Designing a minibinder against a DUF3347 protein from Elizabethkingia

The surface that the binder covered on this target, a DUF3347 domain-containing protein from Elizabethkingia, had two parts. One was a stretch of helices rich in aspartate and glutamate, with an arginine among them. Next to it lay strands carrying leucine, phenylalanine and valine, bordered by lysines.

Target sequence: MLQSTVDNVQTKKQTQTPFSVKEIISSYLSIKNALTKDDGEASAEAAKRLFETLENTNKDTLDQEKKSIFIDIYESMRENADHISTNAGNVEHQREHFALLSRDINDLTDSFGTADLKLYLDFCPMYNKQKGAVWISEKKEIINPYYGPKMSDCGSVKKEL

Starting minibinder, 92 residues: MDLLEEIEEMDDDAYSFEDTKDTLREKMKRFIKFLRRVRDDPDLDEIERIKIVRIARRIYRRFRYYYKAYNDGGDEGLKRYLEEIKELIEEL

This is the structural model for those sequences.
């Protein structure tokens, strides 16, 4: 009866795709999970997917007010994803940009929602010379992406998104 | 006193889980003073200015989010501070 939903959905042909909060969040979570394991190669690979998702997103599908908000967040997310994707051999540099990216994702969820994902905003007070850093997780259990296995339980859940 | 370093500290401070209306007001006032200093700095190079503007826009979005969350848009003073912040950023 409705056969158009699978075969007629715009697929990735090197053209822009519709804006997808879920795809952006999913790629971000892959970066987070790689960093919880000190895995710079997996982190870079996931960040490359996020960068490509952002580059291919059609910003013109958003209404004018939301488009303006997204553009500001988009440019920051793209820059941070690029830095993570090109620094597989330097997990510490990746984490610096991941901290900024985590704030970008929180901004995204505040403005565009969580795509029905159950997400937690976490905070580790010790990272960045005790200035602290946030991240977003799909799990309530604290598994810290800034210290990895060295100090995986550093932090607490501050807010359910 | 590095302006980029200073705004990065303000960015950290603006990302707070325990703000009240009064603490938000004081942060906005401090940020307005900072933005005026950036606007009026004759020696700020273009690359540094671009980085500062990007961070400033993030701080503005967080202040706007907290303003809506705490006040549902009813506090005229905070609204005026938000409008002034937006205008100052556009001048940079």
């Amino acid at each position: 009866m409705l056969q158009s939903t699978v075969d007629n959905v715009q697929t990735k042909k090197q053209t822009q795709t519709p804006f997808s909060v879920k795809e952006i969040i999913s790629s971000y979570l892959s970066i987070k999970n790689a960093l919880t394991k000190d895995d710079g190669e997996a982190s870079a690979e996931a960040a490359k997917r996020l960068f490509e998702t952002l580059e291919n997103t059609n910003k013109d599908t958003l209404d004018q007010e939301k488009k303006s908000i997204f553009i500001d967040i988009y440019e920051s997310m793209r820059e941070n994803a690029d830095h993570i994707s090109t620094n597989a051999g330097n997990v510490e540099h990746q984490r610096e940009h991941f901290a900024l990216l985590s704030r970008d994702i929180n901004d995204l969820t505040d403005s565009f929602g969580t795509a029905d994902l159950k997400l937690y905003l976490d905070f580790c007070p010790m990272y960045n010379k005790q200035k602290g850093a946030v991240w977003i997780s799909e799990k309530k259990e604290i598994i810290n992406p800034y210290y990895g296995p060295k100090m995986s339980d550093c932090g607490s859940v501050k807010k359910e998104l | 006193m590095d302006l980029l370093e200073e705004i990065e500290e303000m960015d950290d401070d603006a990302y707070s889980f325990e703000d009240t209306k009064d603490t938000l007001r004081e942060k906005m006032k401090r940020f307005i003073k900072f933005l005026r200093r950036v606007r009026d700095d004759p020696d700020l190079d273009e690359i540094e200015r671009i980085k500062i503007v990007r961070i400033a826009r993030r701080i503005y979005r967080r202040f706007r989010y907290y303003y809506k969350a705490y006040n549902d848009g009813g506090d005229e003073g905070l609204k005026r501070y938000l409008e002034e912040i937006k205008e100052l950023i556009e001048e940079l």

All structures and binding outcomes here were predicted by computer, and none came from an assay. The starting binder met the target mainly through helices 1 and 3. Each variant was built on, and compared with, the current lead, meaning the best design up to that point. Mutations always refer to the binder.

The first variant was p.Tyr15Ile + p.Arg61Lys. Tyr15, in helix 1, had rested against target Arg103, Asn106 and Val134 and hydrogen-bonded to Asn106. Arg61, in helix 3, had touched target Asp72 and Ile73 and formed salt bridges with Asp72 and Asp107. The variant scored far below the starting design, and no reliable complex emerged. Lysine keeps the charge but has less reach than arginine, and branched isoleucine fills space differently from tyrosine, so either mutation could have been responsible.

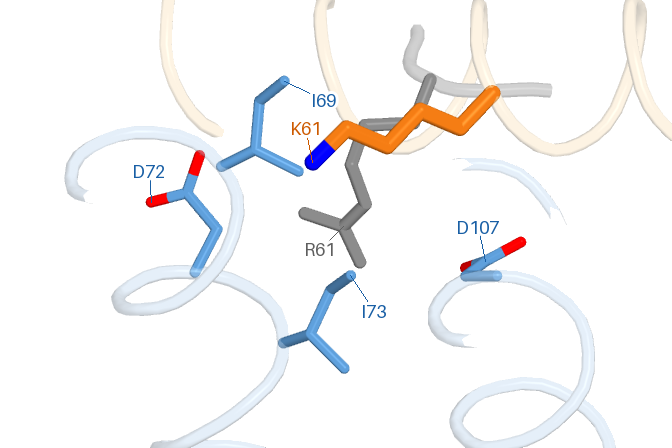
The p.Arg61Lys site, with the old side chain in gray, the new one in orange, and target Ile69, Asp72, Ile73 and Asp107 in blue. Dashes in these pictures mark polar contacts in a single prediction; the description keeps to bonds found in a majority of the models.

Next, p.Arg61Asn alone replaced the arginine that bridged target Asp72 and Asp107. This was predicted to impair binding severely. The binder could not be placed with confidence, probably because a short, neutral amide cannot stand in for a long cation between carboxylates.

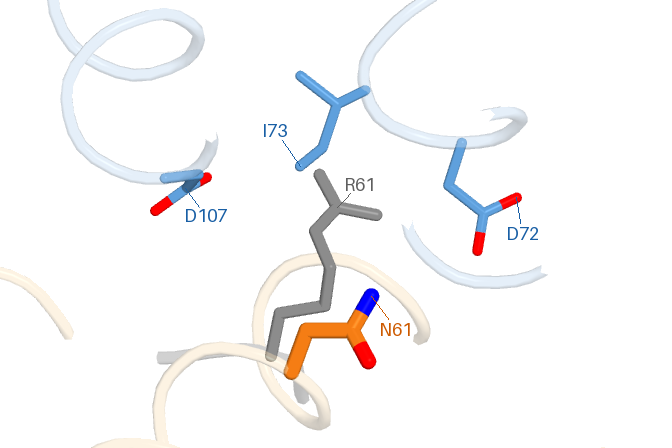
The p.Arg61Asn site with target Asp72, Ile73 and Asp107.

In p.Tyr15Leu + p.Ser16Ile + p.Tyr65Lys, the tyrosine beside target Arg103, Asn106 and Val134 changed along with its neighbour Ser16, which had no lasting contact. Tyr65, in helix 3, had leaned on target Asp110 and hydrogen-bonded to Lys159. The modelled interaction got stronger, and this became the current lead. Leu15 stayed against target Asn106 and Val134, Ile16 reached Phe123, Val134 and Lys158, and Lys65 paired with Asp110. Binder Arg58 also gained a salt bridge to target Asp107, while binder Phe17 left Leu121 and Phe123. New hydrophobic packing and better charge pairing were both plausible causes, though the three mutations were not separated.

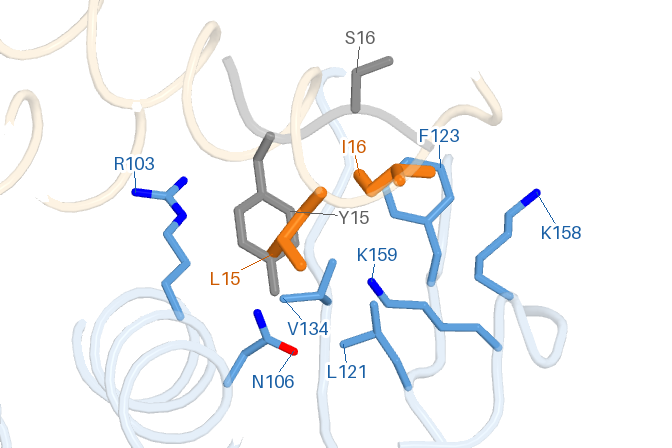
The p.Tyr15Leu + p.Ser16Ile sites, with target residues including Asn106, Phe123, Val134 and Lys158.

The variant p.Glu8Asn + p.Asp11Arg + p.Arg54Lys involved both contact helices. In helix 1, Glu8 had lain against target Arg103, which Asp11 only grazed. In helix 3, Arg54 had touched target Glu75 and Ser76 and paired with Glu79. The combination scored below the current lead. Arg11 formed salt bridges with target Asp104 and Asp107 but sat close to the positive Arg103, Asn8 made little contact, and Lys54 held no steady partner. Repulsion and the lost Glu79 pairing may have outweighed the new bridges.

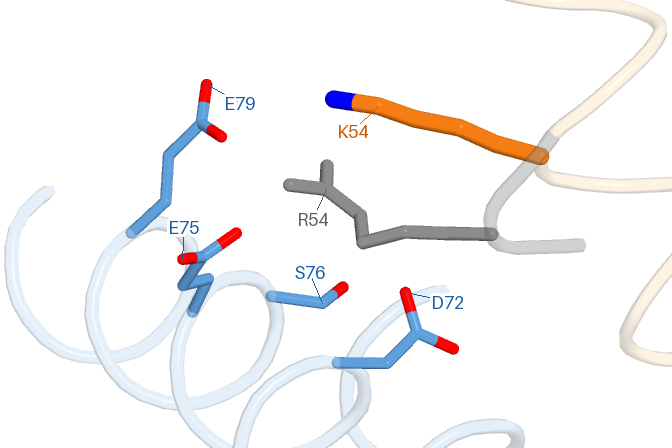
The p.Arg54Lys site with target Asp72, Glu75, Ser76 and Glu79.

With p.Leu15Asp, an acid replaced the leucine lying on target Asn106 and Val134. It was predicted to be very harmful and gave no dependable binding mode. Burying a carboxylate against valine would cost it its hydration, which likely explained the result.

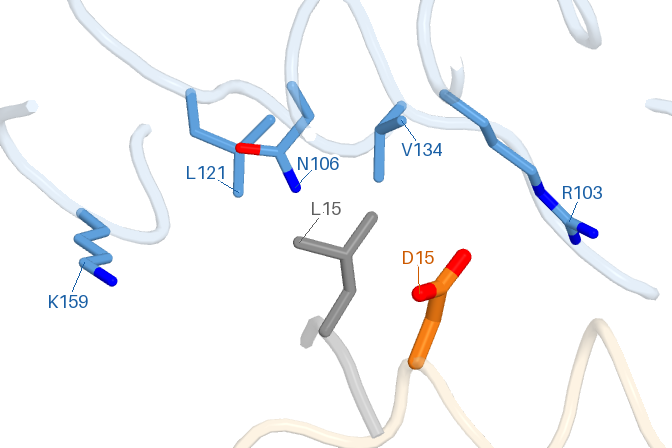
The p.Leu15Asp site with target Arg103, Asn106, Leu121, Val134 and Lys159.

The mutation p.Arg57His altered a helix 3 residue that had formed a salt bridge with target Asp72. The modelled interaction got much weaker, and the binder's placement became uncertain. Histidine is shorter and mostly uncharged at neutral pH, so it presumably could not maintain that pairing.

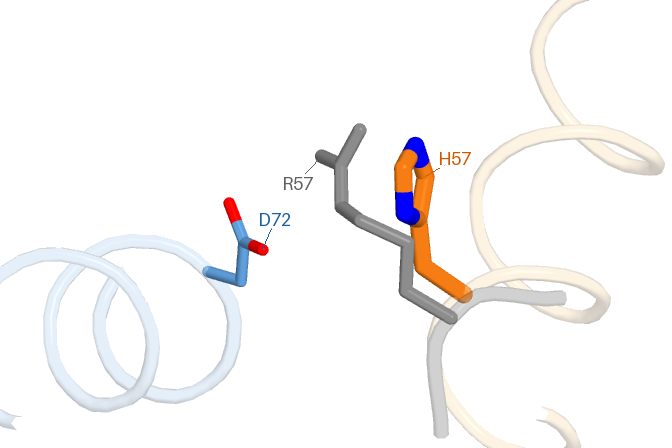
The p.Arg57His site with target Asp72.

Then came p.Ile16Leu + p.Arg58Tyr + p.Lys65Glu. Ile16 had covered target Phe123, Val134 and Lys158. Arg58, in helix 3, had lain against target Arg103 and bridged Asp104 and Asp107, while Lys65 had paired with Asp110. The variant scored far below the current lead and yielded no trustworthy complex. Removing two positive charges and adding a negative one opposite an acidic helix was the likeliest cause, although the changed shape at position 16 may have contributed.

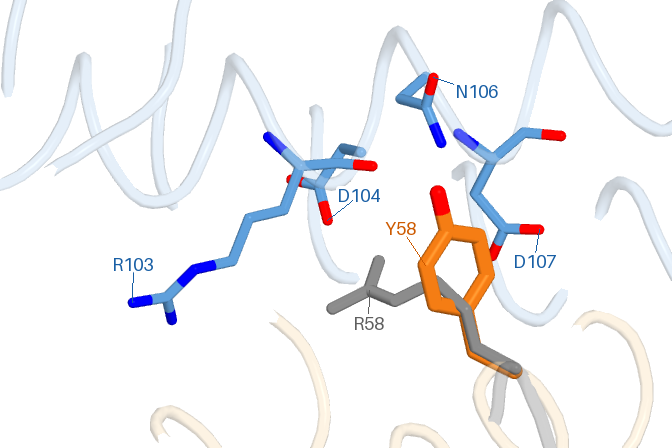
The p.Arg58Tyr site, laid onto the earlier design's pose, with target Arg103, Asp104, Asn106 and Asp107.

On its own, p.Lys65Asn changed the partner of target Asp110. It was predicted to impair binding. Asn65 merely brushed target Asp110 and Ser111, and binder Arg58 lost its bridge to Asp107. This single mutation suggested that the charge or reach of Lys65 was useful in itself.

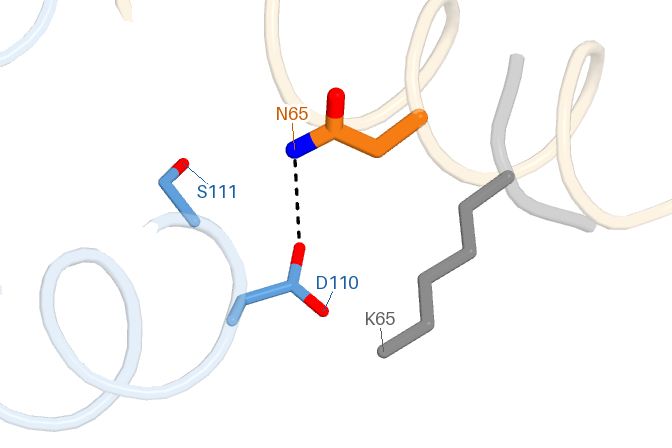
The p.Lys65Asn site with target Asp110 and Ser111.

The pair p.Ile16Phe + p.Lys65Glu revisited the isoleucine on target Phe123, Val134 and Lys158 and the lysine at target Asp110. Predicted binding fell sharply, with no well-defined arrangement of the two chains. Glutamate facing aspartate should repel, which fit both variants containing Glu65, but the larger phenylalanine might also have crowded the strands.

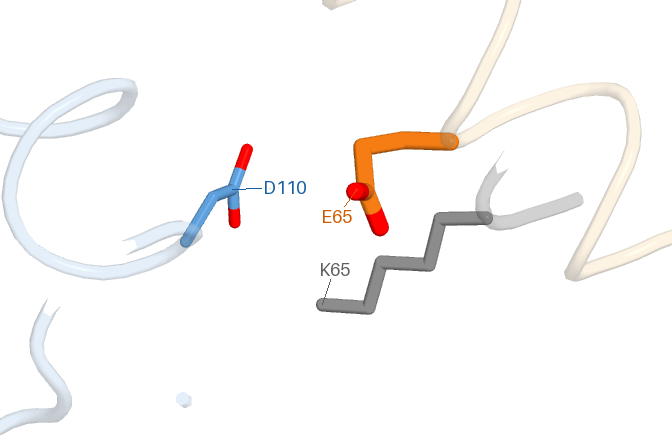
The p.Lys65Glu site with target Asp110.

In helix 1, p.Asp12Asn neutralized a residue that had touched target Arg103 and formed a salt bridge with it. The variant scored above the current lead and replaced it. Asn12 hydrogen-bonded to the backbone of target Gly132, while binder Asp11 took over the pairing with Arg103 and binder Leu15 settled against that arginine. Binder Ile16 lost contact with target Val134. The charge at position 12 was apparently dispensable because a neighbour could supply it, and the amide added a hydrogen-bond donor that aspartate lacks.

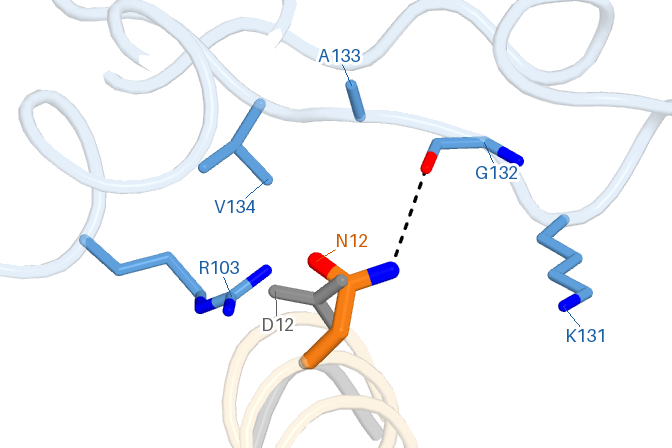
The p.Asp12Asn site with target Arg103, Lys131, Gly132, Ala133 and Val134.

That design received p.Glu8Arg + p.Ile16Val + p.Arg57Ile. Glu8 had only skimmed target Leu100 and Arg103, Ile16 had rested on Phe123, and Arg57 had paired with target Asp72. The set was predicted to be very harmful, and no convincing complex formed. Losing Arg57 was a reasonable suspect given the histidine result, though a smaller residue at 16 and a cation near target Arg103 could have added to it.

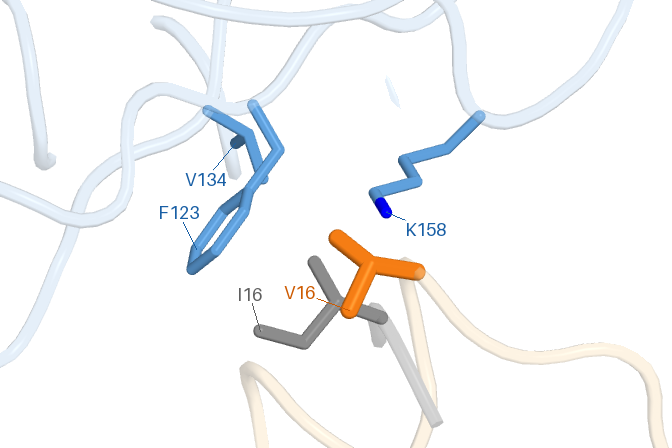
The p.Ile16Val site with target Phe123, Val134 and Lys158.

The mutation p.Arg58His replaced an arginine that bridged target Asp104 and Asp107 while sitting close to the like-charged Arg103. It scored far below the current lead, leaving the binding mode unresolved. The salt bridges seemed to be worth much more than any relief from repulsion.

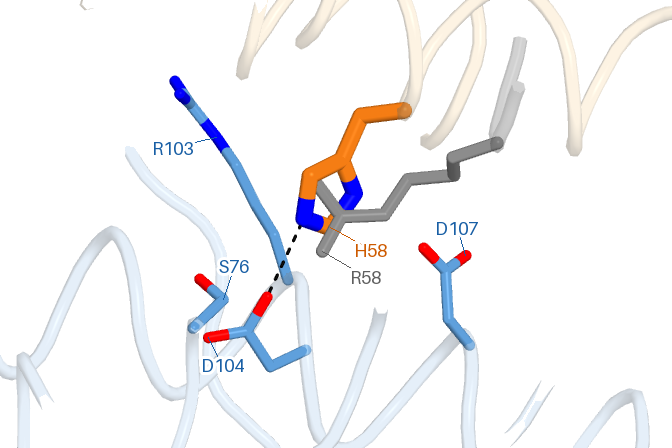
The p.Arg58His site with target Ser76, Arg103, Asp104 and Asp107.

In p.Arg62Ile + p.Asn71Gly, the helix 3 arginine had made only glancing contact with target Asn106, and the loop asparagine had no regular partner on the target. The pair was predicted to improve binding and was carried forward as the current lead. Ile62 scarcely reached target Arg103, Gly71 stayed out of contact, and binder Ile16 regained target Val134. The mutated residues' contacts did not explain the gain. Less crowding of positive charge on helix 3, or a more relaxed loop, were possibilities.

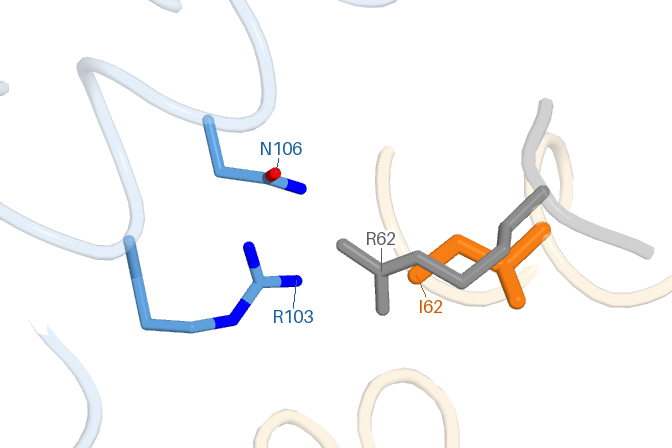
The p.Arg62Ile site with target Arg103 and Asn106.

The variant p.Asp11Glu + p.Lys27Val + p.Ala69Glu lengthened the acid paired with target Arg103. It also changed binder Lys27 in helix 2 and Ala69 in helix 3, neither of which had steadily touched the target. The modelled interaction got weaker. Glu11 kept the salt bridge and lay against Arg103, while Val27 and Glu69 remained off the interface. Binder Leu15 lost target Arg103 and Leu121, and binder Glu8 lost Leu100. The longer acid may have shifted helix 1, but indirect effects of the other mutations could not be excluded.

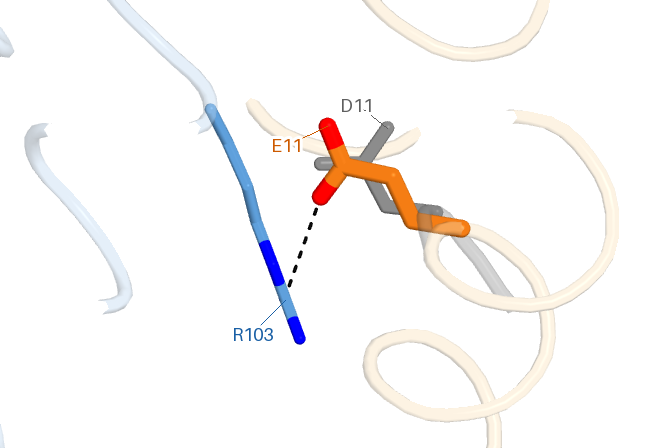
The p.Asp11Glu site with target Arg103.

A related set, p.Asp11Glu + p.Tyr60Trp + p.Ala69Glu, again changed the partner of target Arg103, this time with two helix 3 residues that lacked stable contacts. It scored far below the current lead. Glu11 behaved as before, and neither Trp60 nor Glu69 engaged the target. Binder Glu8 lost target Leu100, and binder Glu9 lost its salt bridge with Lys131. Tryptophan might have disturbed the binder's own packing, but the contacts did not clearly account for the larger drop.

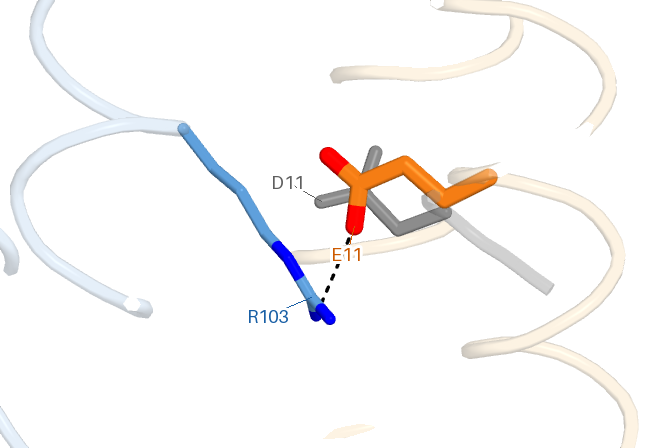
Target Arg103 beside the p.Asp11Glu site.

With p.Ile62Lys, a positive charge returned to a position where isoleucine had hardly touched target Arg103. This was predicted to impair binding greatly. Lys62 hydrogen-bonded to target Asn106 and paired with Asp110, but it also approached the positive Lys159. Meanwhile, binder Glu8, Glu9 and Ile16 lost their packing against target Leu100, Lys131 and Val134, respectively. The new polar contacts seemed to come at the expense of helix 1's fit.

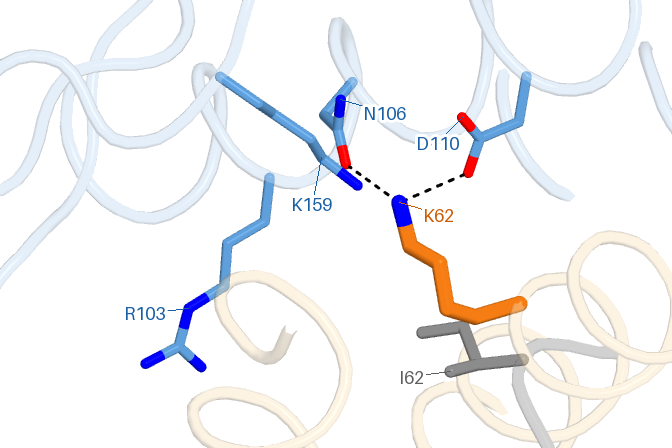
The p.Ile62Lys site with target Arg103, Asn106, Asp110 and Lys159.

The variant p.Glu9Ile + p.Ile62Lys combined that same mutation near target Arg103 with a change to Glu9, the helix 1 residue paired with target Lys131. The modelled interaction again got much weaker. Ile9 found no lasting contact, Lys62 engaged target Asn106 and Asp110, and binder Glu8 lost Leu100. Since Lys62 alone had caused a large drop, the cost of losing Glu9 could not be judged.

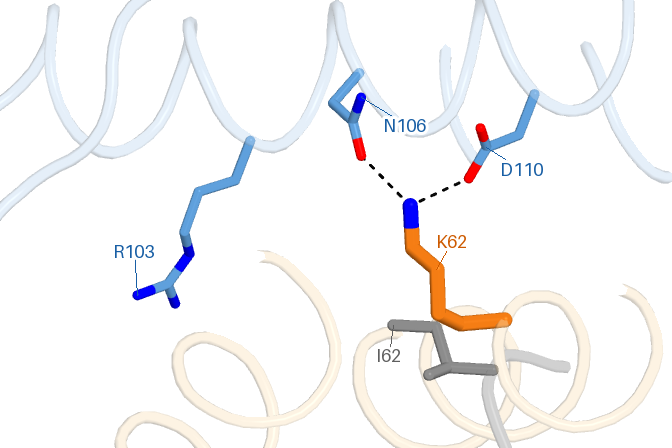
The p.Ile62Lys site with target Arg103, Asn106 and Asp110.

The best design overall was p.Asp12Asn + p.Tyr15Leu + p.Ser16Ile + p.Arg62Ile + p.Tyr65Lys + p.Asn71Gly. It scored far above the starting design, and its interface was predicted with confidence.

Final sequence: MDLLEEIEEMDNDALIFEDTKDTLREKMKRFIKFLRRVRDDPDLDEIERIKIVRIARRIYRIFRKYYKAYGDGGDEGLKRYLEEIKELIEEL

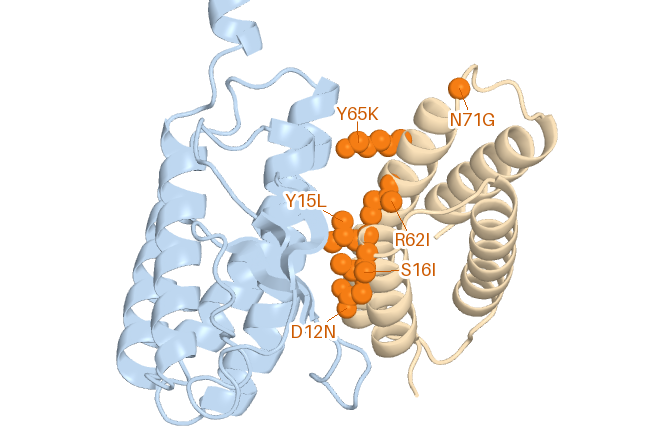
The whole final complex, with the target in pale blue, the binder in pale orange, and side chains that differ from the start as orange spheres.

The predictions favored a row of long, positive side chains on binder helix 3, facing the target's acidic helices. Binder Arg54 paired with target Glu79, Arg57 with Asp72, Arg58 with Asp104 and Asp107, Arg61 with Asp107, and Lys65 with Asp110. Single mutations supported positions 57, 58 and 61 most strongly and 65 plainly, whereas 54 was only changed alongside others. On helix 1, they favored aliphatic Leu15 and Ile16 over target Leu121, Phe123 and Val134, with Asp11 facing Arg103 and a neutral Asn12 beside it. Binder Glu8 and Glu9 added contacts with target Leu100 and Lys131, of uncertain individual value.

The predictions argued against an acid at binder position 15 and probably at 65, against shorter neutral residues in the positive row, and against lysine at 62, where isoleucine did much better. Even on this acidic surface, an added salt bridge did not ensure better predicted binding when existing contacts were lost along with it.